A nanobody against a pyruvate/ketoisovalerate oxidoreductase domain

The target is a pyruvate/ketoisovalerate oxidoreductase catalytic domain-containing protein from Archaea.

Target sequence: MKFDLMLTGVGGEGVLTSGVIIARAANLEGYYVRGVQLHGLAQRGGTIPTFVRFGDEKELSSPGIMQANADLVMAFEPMEAVRAVFYARKDKTNFIINDHPHMPIYANLLDVPYPKMKLISGKIKPFAKGIQVFGAHELAKKEFNDTIFGNLILIGAAVGSNLLPLKEKNLKEAIKATVPVETEKNLRAFDLGIRLGKKR

Starting nanobody (VHH), numbered sequentially along the chain: QLQLVETGGGLVKPGGSLRLSCVVSGFTIGSYSMAWVRQAPGKELEWVSSIKRGGSGKYYEDSVKGRFTISTDNAKNTLYLQMSSLKPEDTAVYYCARGYGNIDFYVYWGQGTQVTVSS

Backbone model:
């Protein structure tokens, strides 16, 4: 078994934390794990891709995912999913998209509105086996009065949708180890995400 | 103040040798997995070699096995990559990277050092 995951978003820090949680959970399951975050690519809110690979093979290849090789793309910002199609192909790659638009600087300068999710999904569809969209940050604001829990909801949704092949138990342990503040709320956010993903 | 500084790159003819060094500060090198990662012009990042914390295991990408040797000097807080039988395909910027805790998740990177293998 081998699983190639790409996480992408804006700002980078929440994406890193999510990648580390997933990598730790995979490690707890006894998988070989290799991850990388590409730094220096982002300026003024640019993209920071994170790759996590795990599986039974002792020698995983490159920590970067080659063109058209991802099993799952987790996009914490919708336009980042469009940028990720390089790593995707229709017969393999599922997309999970957090419907939380973050206006890039160039869109403000050109007075261009942020594209509707239907348009974004249409651009991804030729490269996607499946596309799932969740309002994780809005739900986090509603349920916890803080959008910071949205990343954990999105990870939970990936598990609940059967798109991230990791055990809930190990992900909960990884969350506790990685984010030691507000542990009870973090675990509740993750559980909420699982329920959200199961409804699909 | 975590820092990783790579040195030892340069221009070398095919078949030649180089030793890359990465001096680290802000952490003890033996407490973490360490890696060398490279990026050739117009290519994605490629993992080259890694060493488990405490030196318990050394791993190499197939294309460099038998030619490259990863090692550490804990007293100097330095990671090394001894490269021999260099090929034009080895031309890249080489980065020293630190693992995140006890997993192979490479987040903290140096500035890189250029290796150019050319006639």
């Amino acid at each position: 078994m081998k699983f190639d995951l790409m996480l992408t978003g804006v700002g980078g820090e929440g994406v890193l934390t999510s990648g580390v949680i997933i990598a730790r959970a995979a490690n707890l399951e006894g998988y070989y794990v290799r991850g990388v975050q590409l730094h220096g690519l982002a300026q003024r809110g640019g993209t920071i891709p994170t790759f996590v690979r795990f599986g039974d093979e002792k020698e995983l290849s490159s920590p970067g995912i080659m063109q058209a090789n991802a099993d799952l793309v987790m996009a914490f910002e919708p336009m980042e999913a469009v940028r990720a199609v390089f790593y995707a192909r229709k017969d393999k790659t599922n997309f999970i998209i957090n419907d939380h638009p973050h206006m890039p600087i160039y869109a403000n300068l050109l007075d261009v509105p942020y594209p509707k999710m239907k348009l974004i999904s249409g651009k991804i569809k030729p490269f996607a086996k499946g596309i799932q969209v969740f309002g994780a940050h809005e739900l986090a604001k509603k349920e916890f009065n803080d959008t910071i829990f949205g990343n954990l909801i999105l990870i939970g949704a990936a598990v609940g949708s059967n798109l991230l092949p990791l055990k809930e138990k190990n992900l909960k342990e990884a969350i506790k180890a990685t984010v030691p503040v507000e542990t009870e709320k973090n675990l509740r956010a993750f559980d909420l995400g699982i329920r959200l993903g199961k409804k699909r | 103040q975590l820092q990783l500084v790579e040195t030892g790159g340069g221009l070398v003819k095919p078949g030649g040798s180089l030793r890359l060094s990465c001096v680290v500060s802000g952490f003890t090198i033996g407490s973490y997995s360490m890696a060398w990662v490279r990026q050739a012009p117009g290519k994605e990042l490629e993992w080259v070699s890694s060493i488990k914390r405490g030196g318990s295991g050394k791993y190499y990408e197939d294309s460099v096995k038998g030619r490259f040797t990863i090692s550490t000097d804990n007293a100097k807080n330095t990671l090394y990559l001894q490269m021999s039988s260099l090929k034009p395909e080895d031309t890249a910027v080489y980065y020293c990277a630190r693992g995140y805790g006890n997993i192979d998740f490479y987040v903290y990177w140096g500035q890189g050092t250029q290796v150019t293998v050319s006639s």

All structures and binding outcomes here are computed predictions, not measurements.

1. The variant with I103T and D104F, both in CDR3, is predicted to bind worse than the start. In the starting binder, I103 rests against A23, R24 and N27 on a target helix, while D104 lies against target R34 and makes a backbone hydrogen bond with target G35. The variant has no reliable pose, so its contacts are unknown. Threonine offers the helix less nonpolar surface, and phenylalanine removes a negative charge beside an arginine, so either swap could be responsible. The start remains the incumbent.

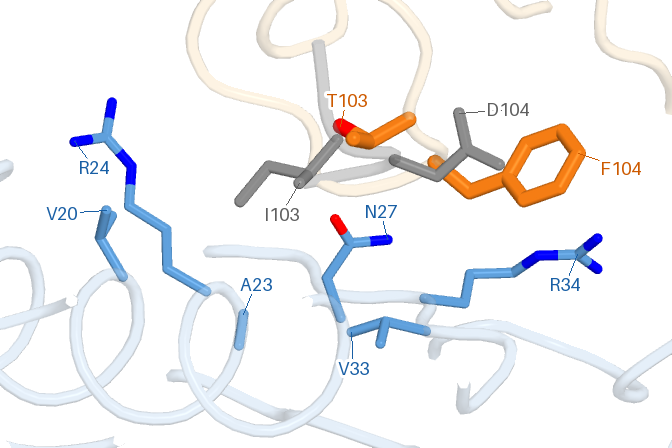
I103T and D104F, laid onto the earlier design's pose, with old side chains gray, new ones orange, and target residues including A23, R24, N27 and R34 blue. Dashes in these pictures mark polar contacts in a single prediction; a bond that most other predictions lack is treated as absent in the text.

2. Y59N in CDR2 with Y106R in CDR3 ranks worse than the incumbent. Binder Y59 has no lasting target contact at this stage, whereas Y106 hydrogen-bonds, backbone to backbone, with G35 and Q37 of a target strand. Arginine could in principle keep those bonds, but the variant cannot be placed with confidence, and the old contacts do not explain the loss.

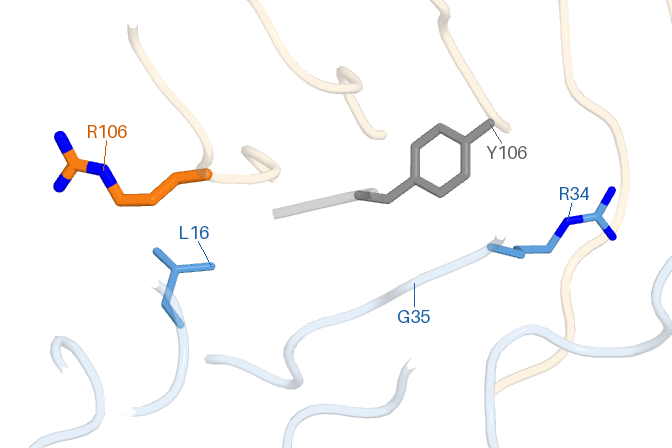
Y106R, laid onto the earlier design's pose, with target L16, R34 and G35.

3. S33H in CDR1 and F105I in CDR3 together give a large predicted gain. Binder F105 touches target L16, G19, V20 and A23 on the helix and G35, V36, T50 and V52 on the strands. The smaller I105 keeps only target V20, A23, G35 and V36. Elsewhere, binder Y100 gains target L16 and binder W109 gains target L41. A compact hydrophobic residue between helix and strands may let the surrounding binder settle more closely. Binder position 33 has no persistent contact before or after, though its share of the gain cannot be separated. Both swaps are carried forward in the new incumbent.

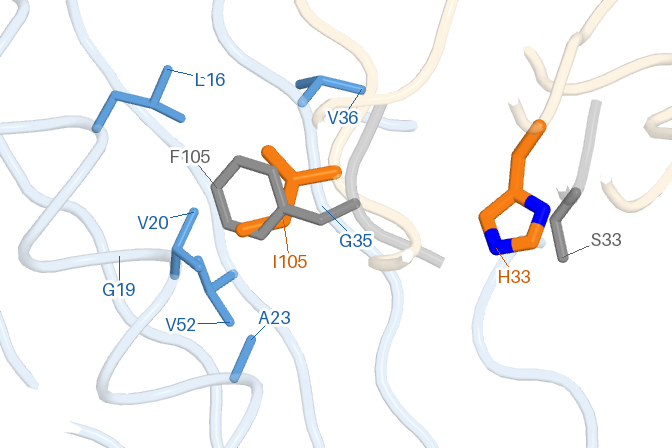
F105I and S33H, with target residues including V20, A23, G35 and V36.

4. Pairing Y59T with Y100E is predicted to be very damaging. In the incumbent, Y59 just grazes target R34 and S61, and Y100 in CDR3 covers target L16 and V20. No dependable pose emerges for the variant. A charged glutamate is a poor partner for two aliphatic side chains, which makes Y100E a plausible cause, although losing the ring at binder position 59 may also count.

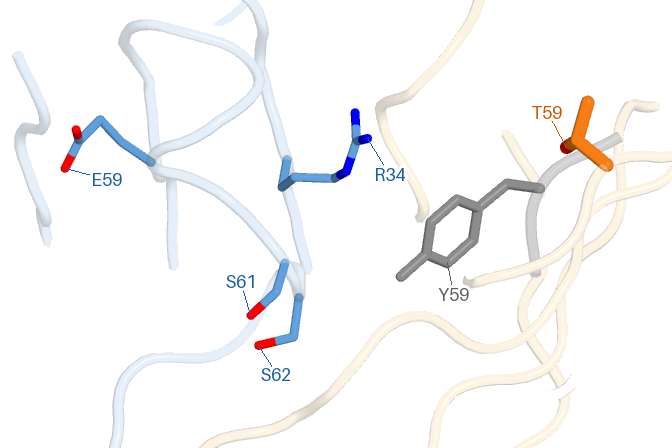
Y59T, with target R34, E59, S61 and S62.

5. With Y100F and I105W, the design ranks far worse. The modelling leaves its position on the target unresolved. Phenylalanine keeps the ring that binder Y100 lays over target L16 and V20, giving up only the hydroxyl. Tryptophan is much bulkier than the isoleucine lodged against target V20, A23, G35 and V36. Crowding is a reasonable inference, but the missing hydroxyl cannot be ruled out.

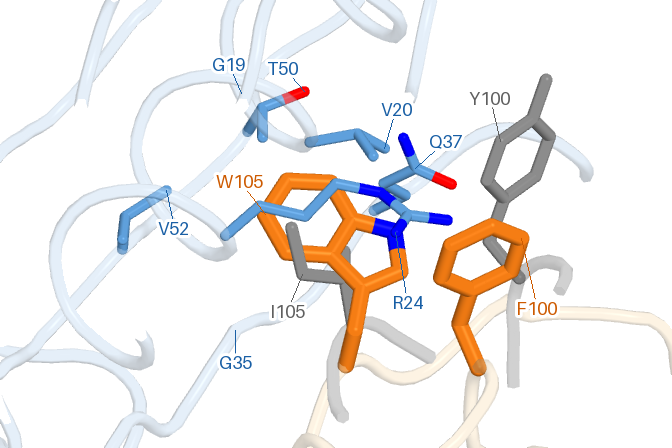
I105W and Y100F, with target residues including G19, V20, G35, T50 and V52.

6. G30S in CDR1 and N102R in CDR3 bring a large predicted loss. Binder G30 makes no sustained contact, N102 only brushes target R24, and the variant yields no trustworthy pose. A new arginine near target R24 could be repelled by it, and replacing glycine could restrict the shape of CDR1. Such sparse contacts establish neither explanation.

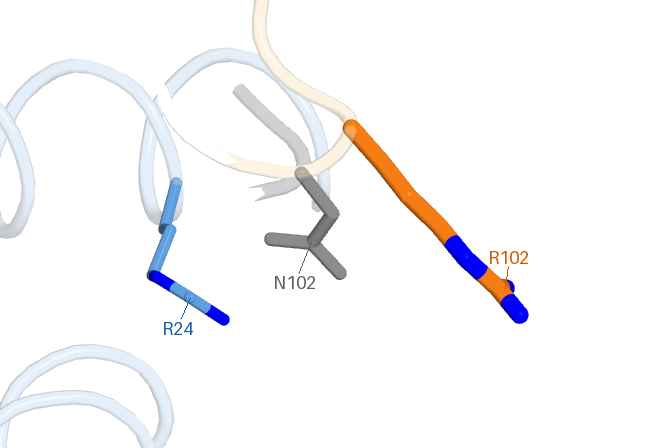
N102R, with target R24.

7. The variant carrying G30N and I105F is predicted to bind worse. The restored F105 again reaches target L16, G19, T50 and V52 as well as V20, A23 and G35, but lacks isoleucine's contact with target V36. Neither glycine nor asparagine at binder position 30 engages the target consistently. Because binder H33 stays in place, the result supports a preference for isoleucine at 105, although G30N prevents a clean comparison. Touching more target residues need not mean fitting better.

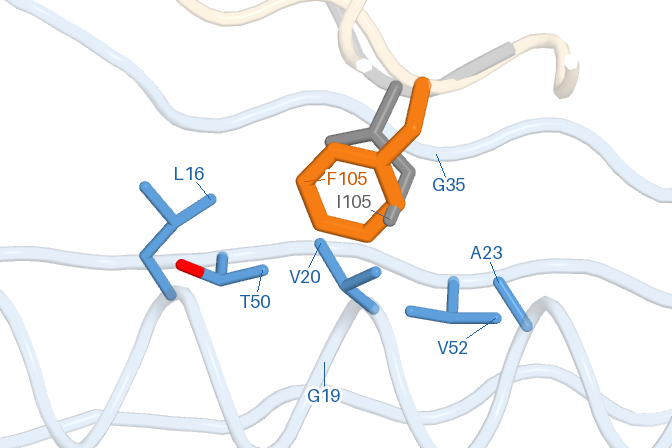
I105F, with target L16, G19, V20, A23, G35, T50 and V52.

8. K58T in CDR2 combined with G99S in CDR3 is predicted to be advantageous. Neither position holds a steady contact with the target before or after, so direct contacts do not explain the gain. Each is next to a binder tyrosine at the interface, Y59 or Y100, and an effect on loop shape is possible. The pair shares the credit, and the new incumbent carries both swaps along with S33H and F105I.

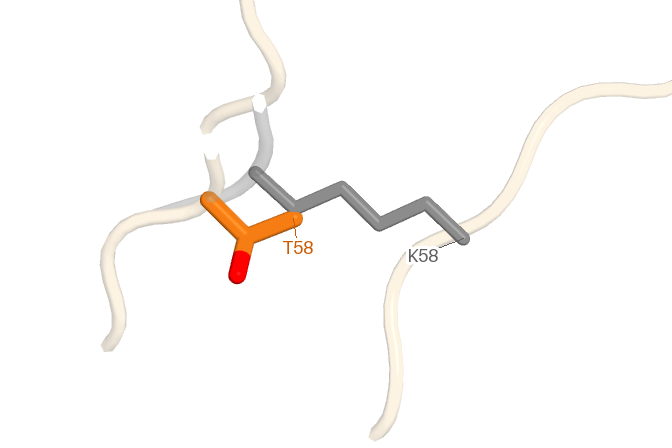
K58T, with no target residue close enough to be drawn.

9. D104V with I105Y ranks far below the incumbent. Binder D104 pairs its backbone with target G35, and I105 sits against target V20, A23, G35 and V36. The variant's own contacts cannot be read reliably. Tyrosine would bring a large ring and a polar hydroxyl into a mostly nonpolar site, which may be costly. Valine can still form a backbone bond, but its branching and lack of charge might alter the loop.

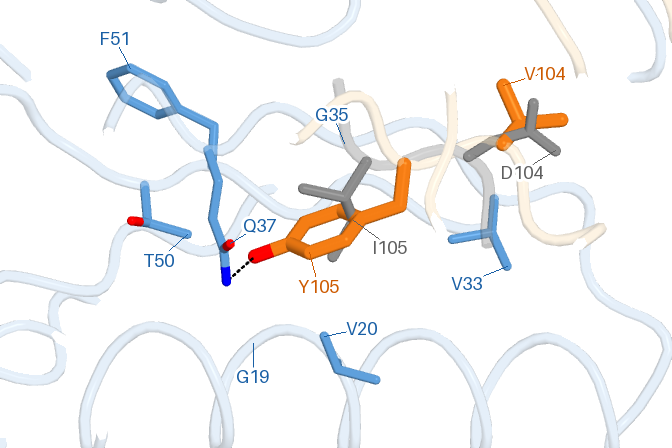
I105Y and D104V, with target residues including G19, V20, G35 and T50.

10. Y59H and Y106H produce a steep predicted loss. In this incumbent, Y59 lies fully against target R34, and Y106 keeps its backbone bonds to target G35 and Q37. The variant has no convincing pose. A tyrosine ring is a good surface for arginine, and the smaller, more polar histidine may serve less well. At binder position 106, histidine might offer less support to the extended backbone.

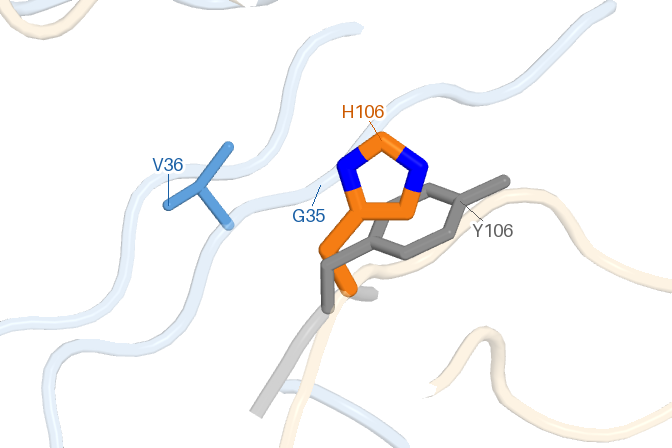
Y106H, with target G35 and V36.

11. With N102R and I105L, the nanobody is predicted to bind much worse. Binder L105 keeps target V20, G35 and V36 but loses A23, and binder R102 gives up the light contact with target R24. The framework also loosens: binder E46 leaves target P63, while binder W47 loses its backbone bond to P63 and its contact with target I65. Leucine matches isoleucine in size but branches farther from the backbone, so shape may matter here. However, N102R also appears in variant 6 and could contribute to both losses.

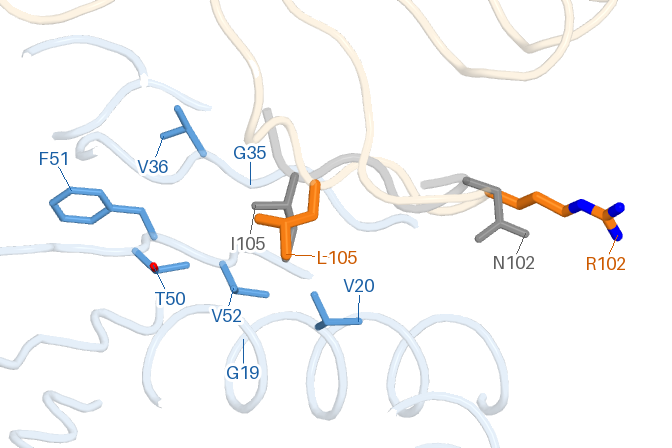
I105L and N102R, with target residues including V20, G35, V36 and V52.

12. Y100F plus Y106L is predicted to be strongly damaging. Locally, little is lost. Binder F100 still covers target L16 and V20, and L106 keeps the backbone bonds to target G35 and Q37 while adding contact with target V36. Farther away, binder E46 separates from target P63, and binder W47 from target R34 and V36. The swaps may shift how the framework sits even with CDR3 attached. Y100F is shared with variant 5, so the hydroxyl could matter, but neither variant isolates it.

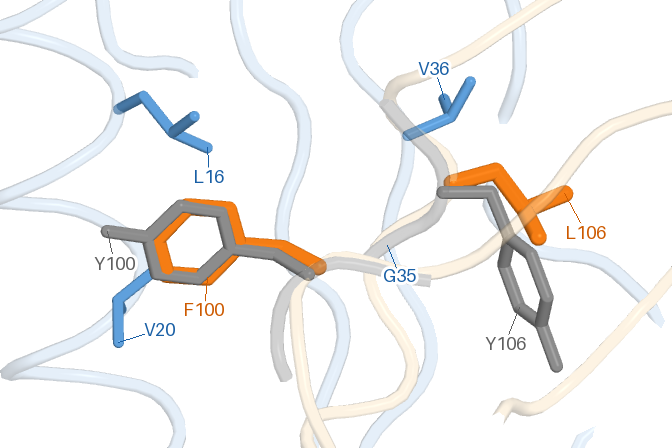
Y106L and Y100F, with target L16, V20, G35 and V36.

13. The combination of Y59S and I105T ranks much worse. Its placement on the target is uncertain. Serine removes the ring that meets target R34. Threonine branches like isoleucine but is shorter and polar, so it probably covers target V20, A23 and V36 less well and may bury a hydroxyl without a partner.

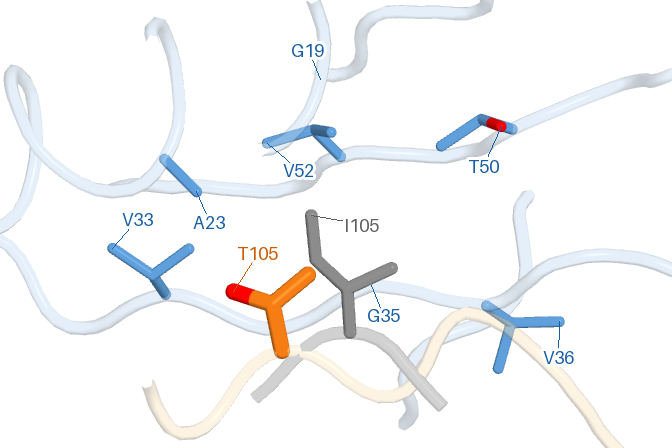
I105T, with target residues including G19, A23, G35 and V36.

14. For Y100H with Y106V, the prediction is a large loss. No credible pose is available for comparison. Histidine would give target L16 and V20 a smaller, more polar cover than binder Y100 does. Valine generally suits a strand and could keep the bonds to target G35 and Q37, so any cost at binder position 106 is not evident from those contacts.

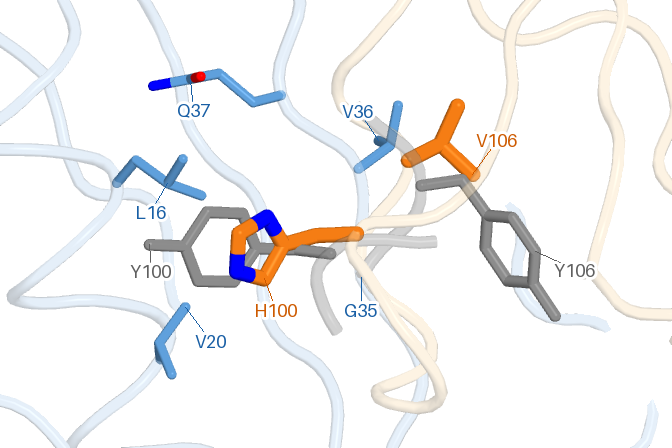
Y106V and Y100H, with target L16, V20, G35, V36 and Q37.

15. The variant with D104Q and I105S is predicted to bind far worse. It too lacks a well-defined pose. Serine would probably leave much of the space between target V20, A23 and V36 unfilled. Glutamine could keep the backbone bond to target G35, but it drops the charge of binder D104, and the two effects cannot be told apart.

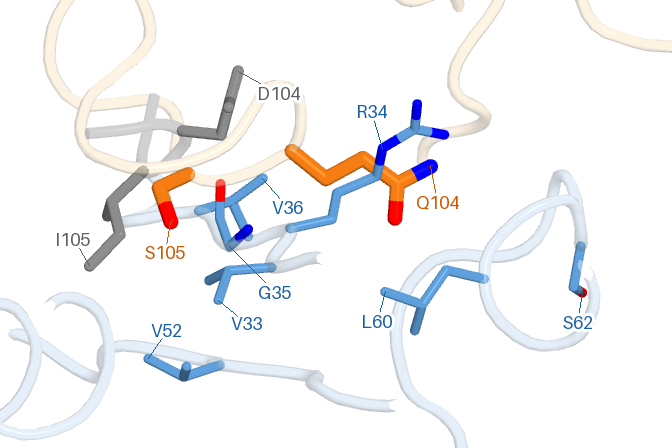
I105S and D104Q, laid onto the earlier design's pose, with target residues including R34, G35, V36 and V52.

The best design overall is variant 8, which carries S33H, K58T, G99S and F105I. It ranks far better than the start, and its interface is predicted with moderate confidence.

Final sequence: QLQLVETGGGLVKPGGSLRLSCVVSGFTIGSYHMAWVRQAPGKELEWVSSIKRGGSGTYYEDSVKGRFTISTDNAKNTLYLQMSSLKPEDTAVYYCARSYGNIDIYVYWGQGTQVTVSS

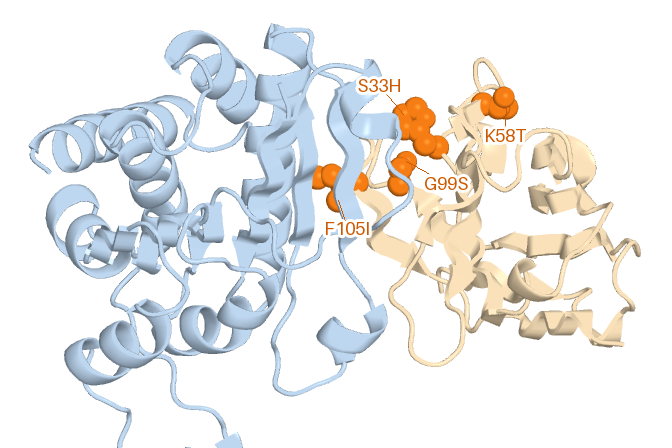
The whole final complex, with the target pale blue, the binder pale orange and the side chains that differ from the start as orange spheres.

The predictions favor a binder whose CDR3 pairs with the target strand, using the backbone of D104 to bond with target G35 and that of Y106 to bond with target G35 and Q37. Between them, binder position 105 does best with a compact, branched, nonpolar isoleucine against target V20, A23, G35 and V36. Hydrophobic side chains surround this core: binder Y100 on target L16 and V20, binder I103 on target R24, and binder V107 on target L16 and Q37.

The modelled interface also extends beyond CDR3. Binder W47 meets target R34, V36 and I65 and bonds to the backbone of P63, while binder W109 meets target V36 and H39 and bonds to the backbone of Q37. Binder Y59 offers its ring to target R34, binder V37 and L45 cover target I65, and binder E46 and E61 lie against target P63.

The predictions favor keeping the binder's tyrosines at 59, 100 and 106, along with I103 and D104. They disfavor aromatic, small polar or leucine side chains at 105, arginine at 102 near target R24, and changes that loosen the framework contacts of E46 and W47. Every variant carries two swaps, so each single-position preference remains an inference.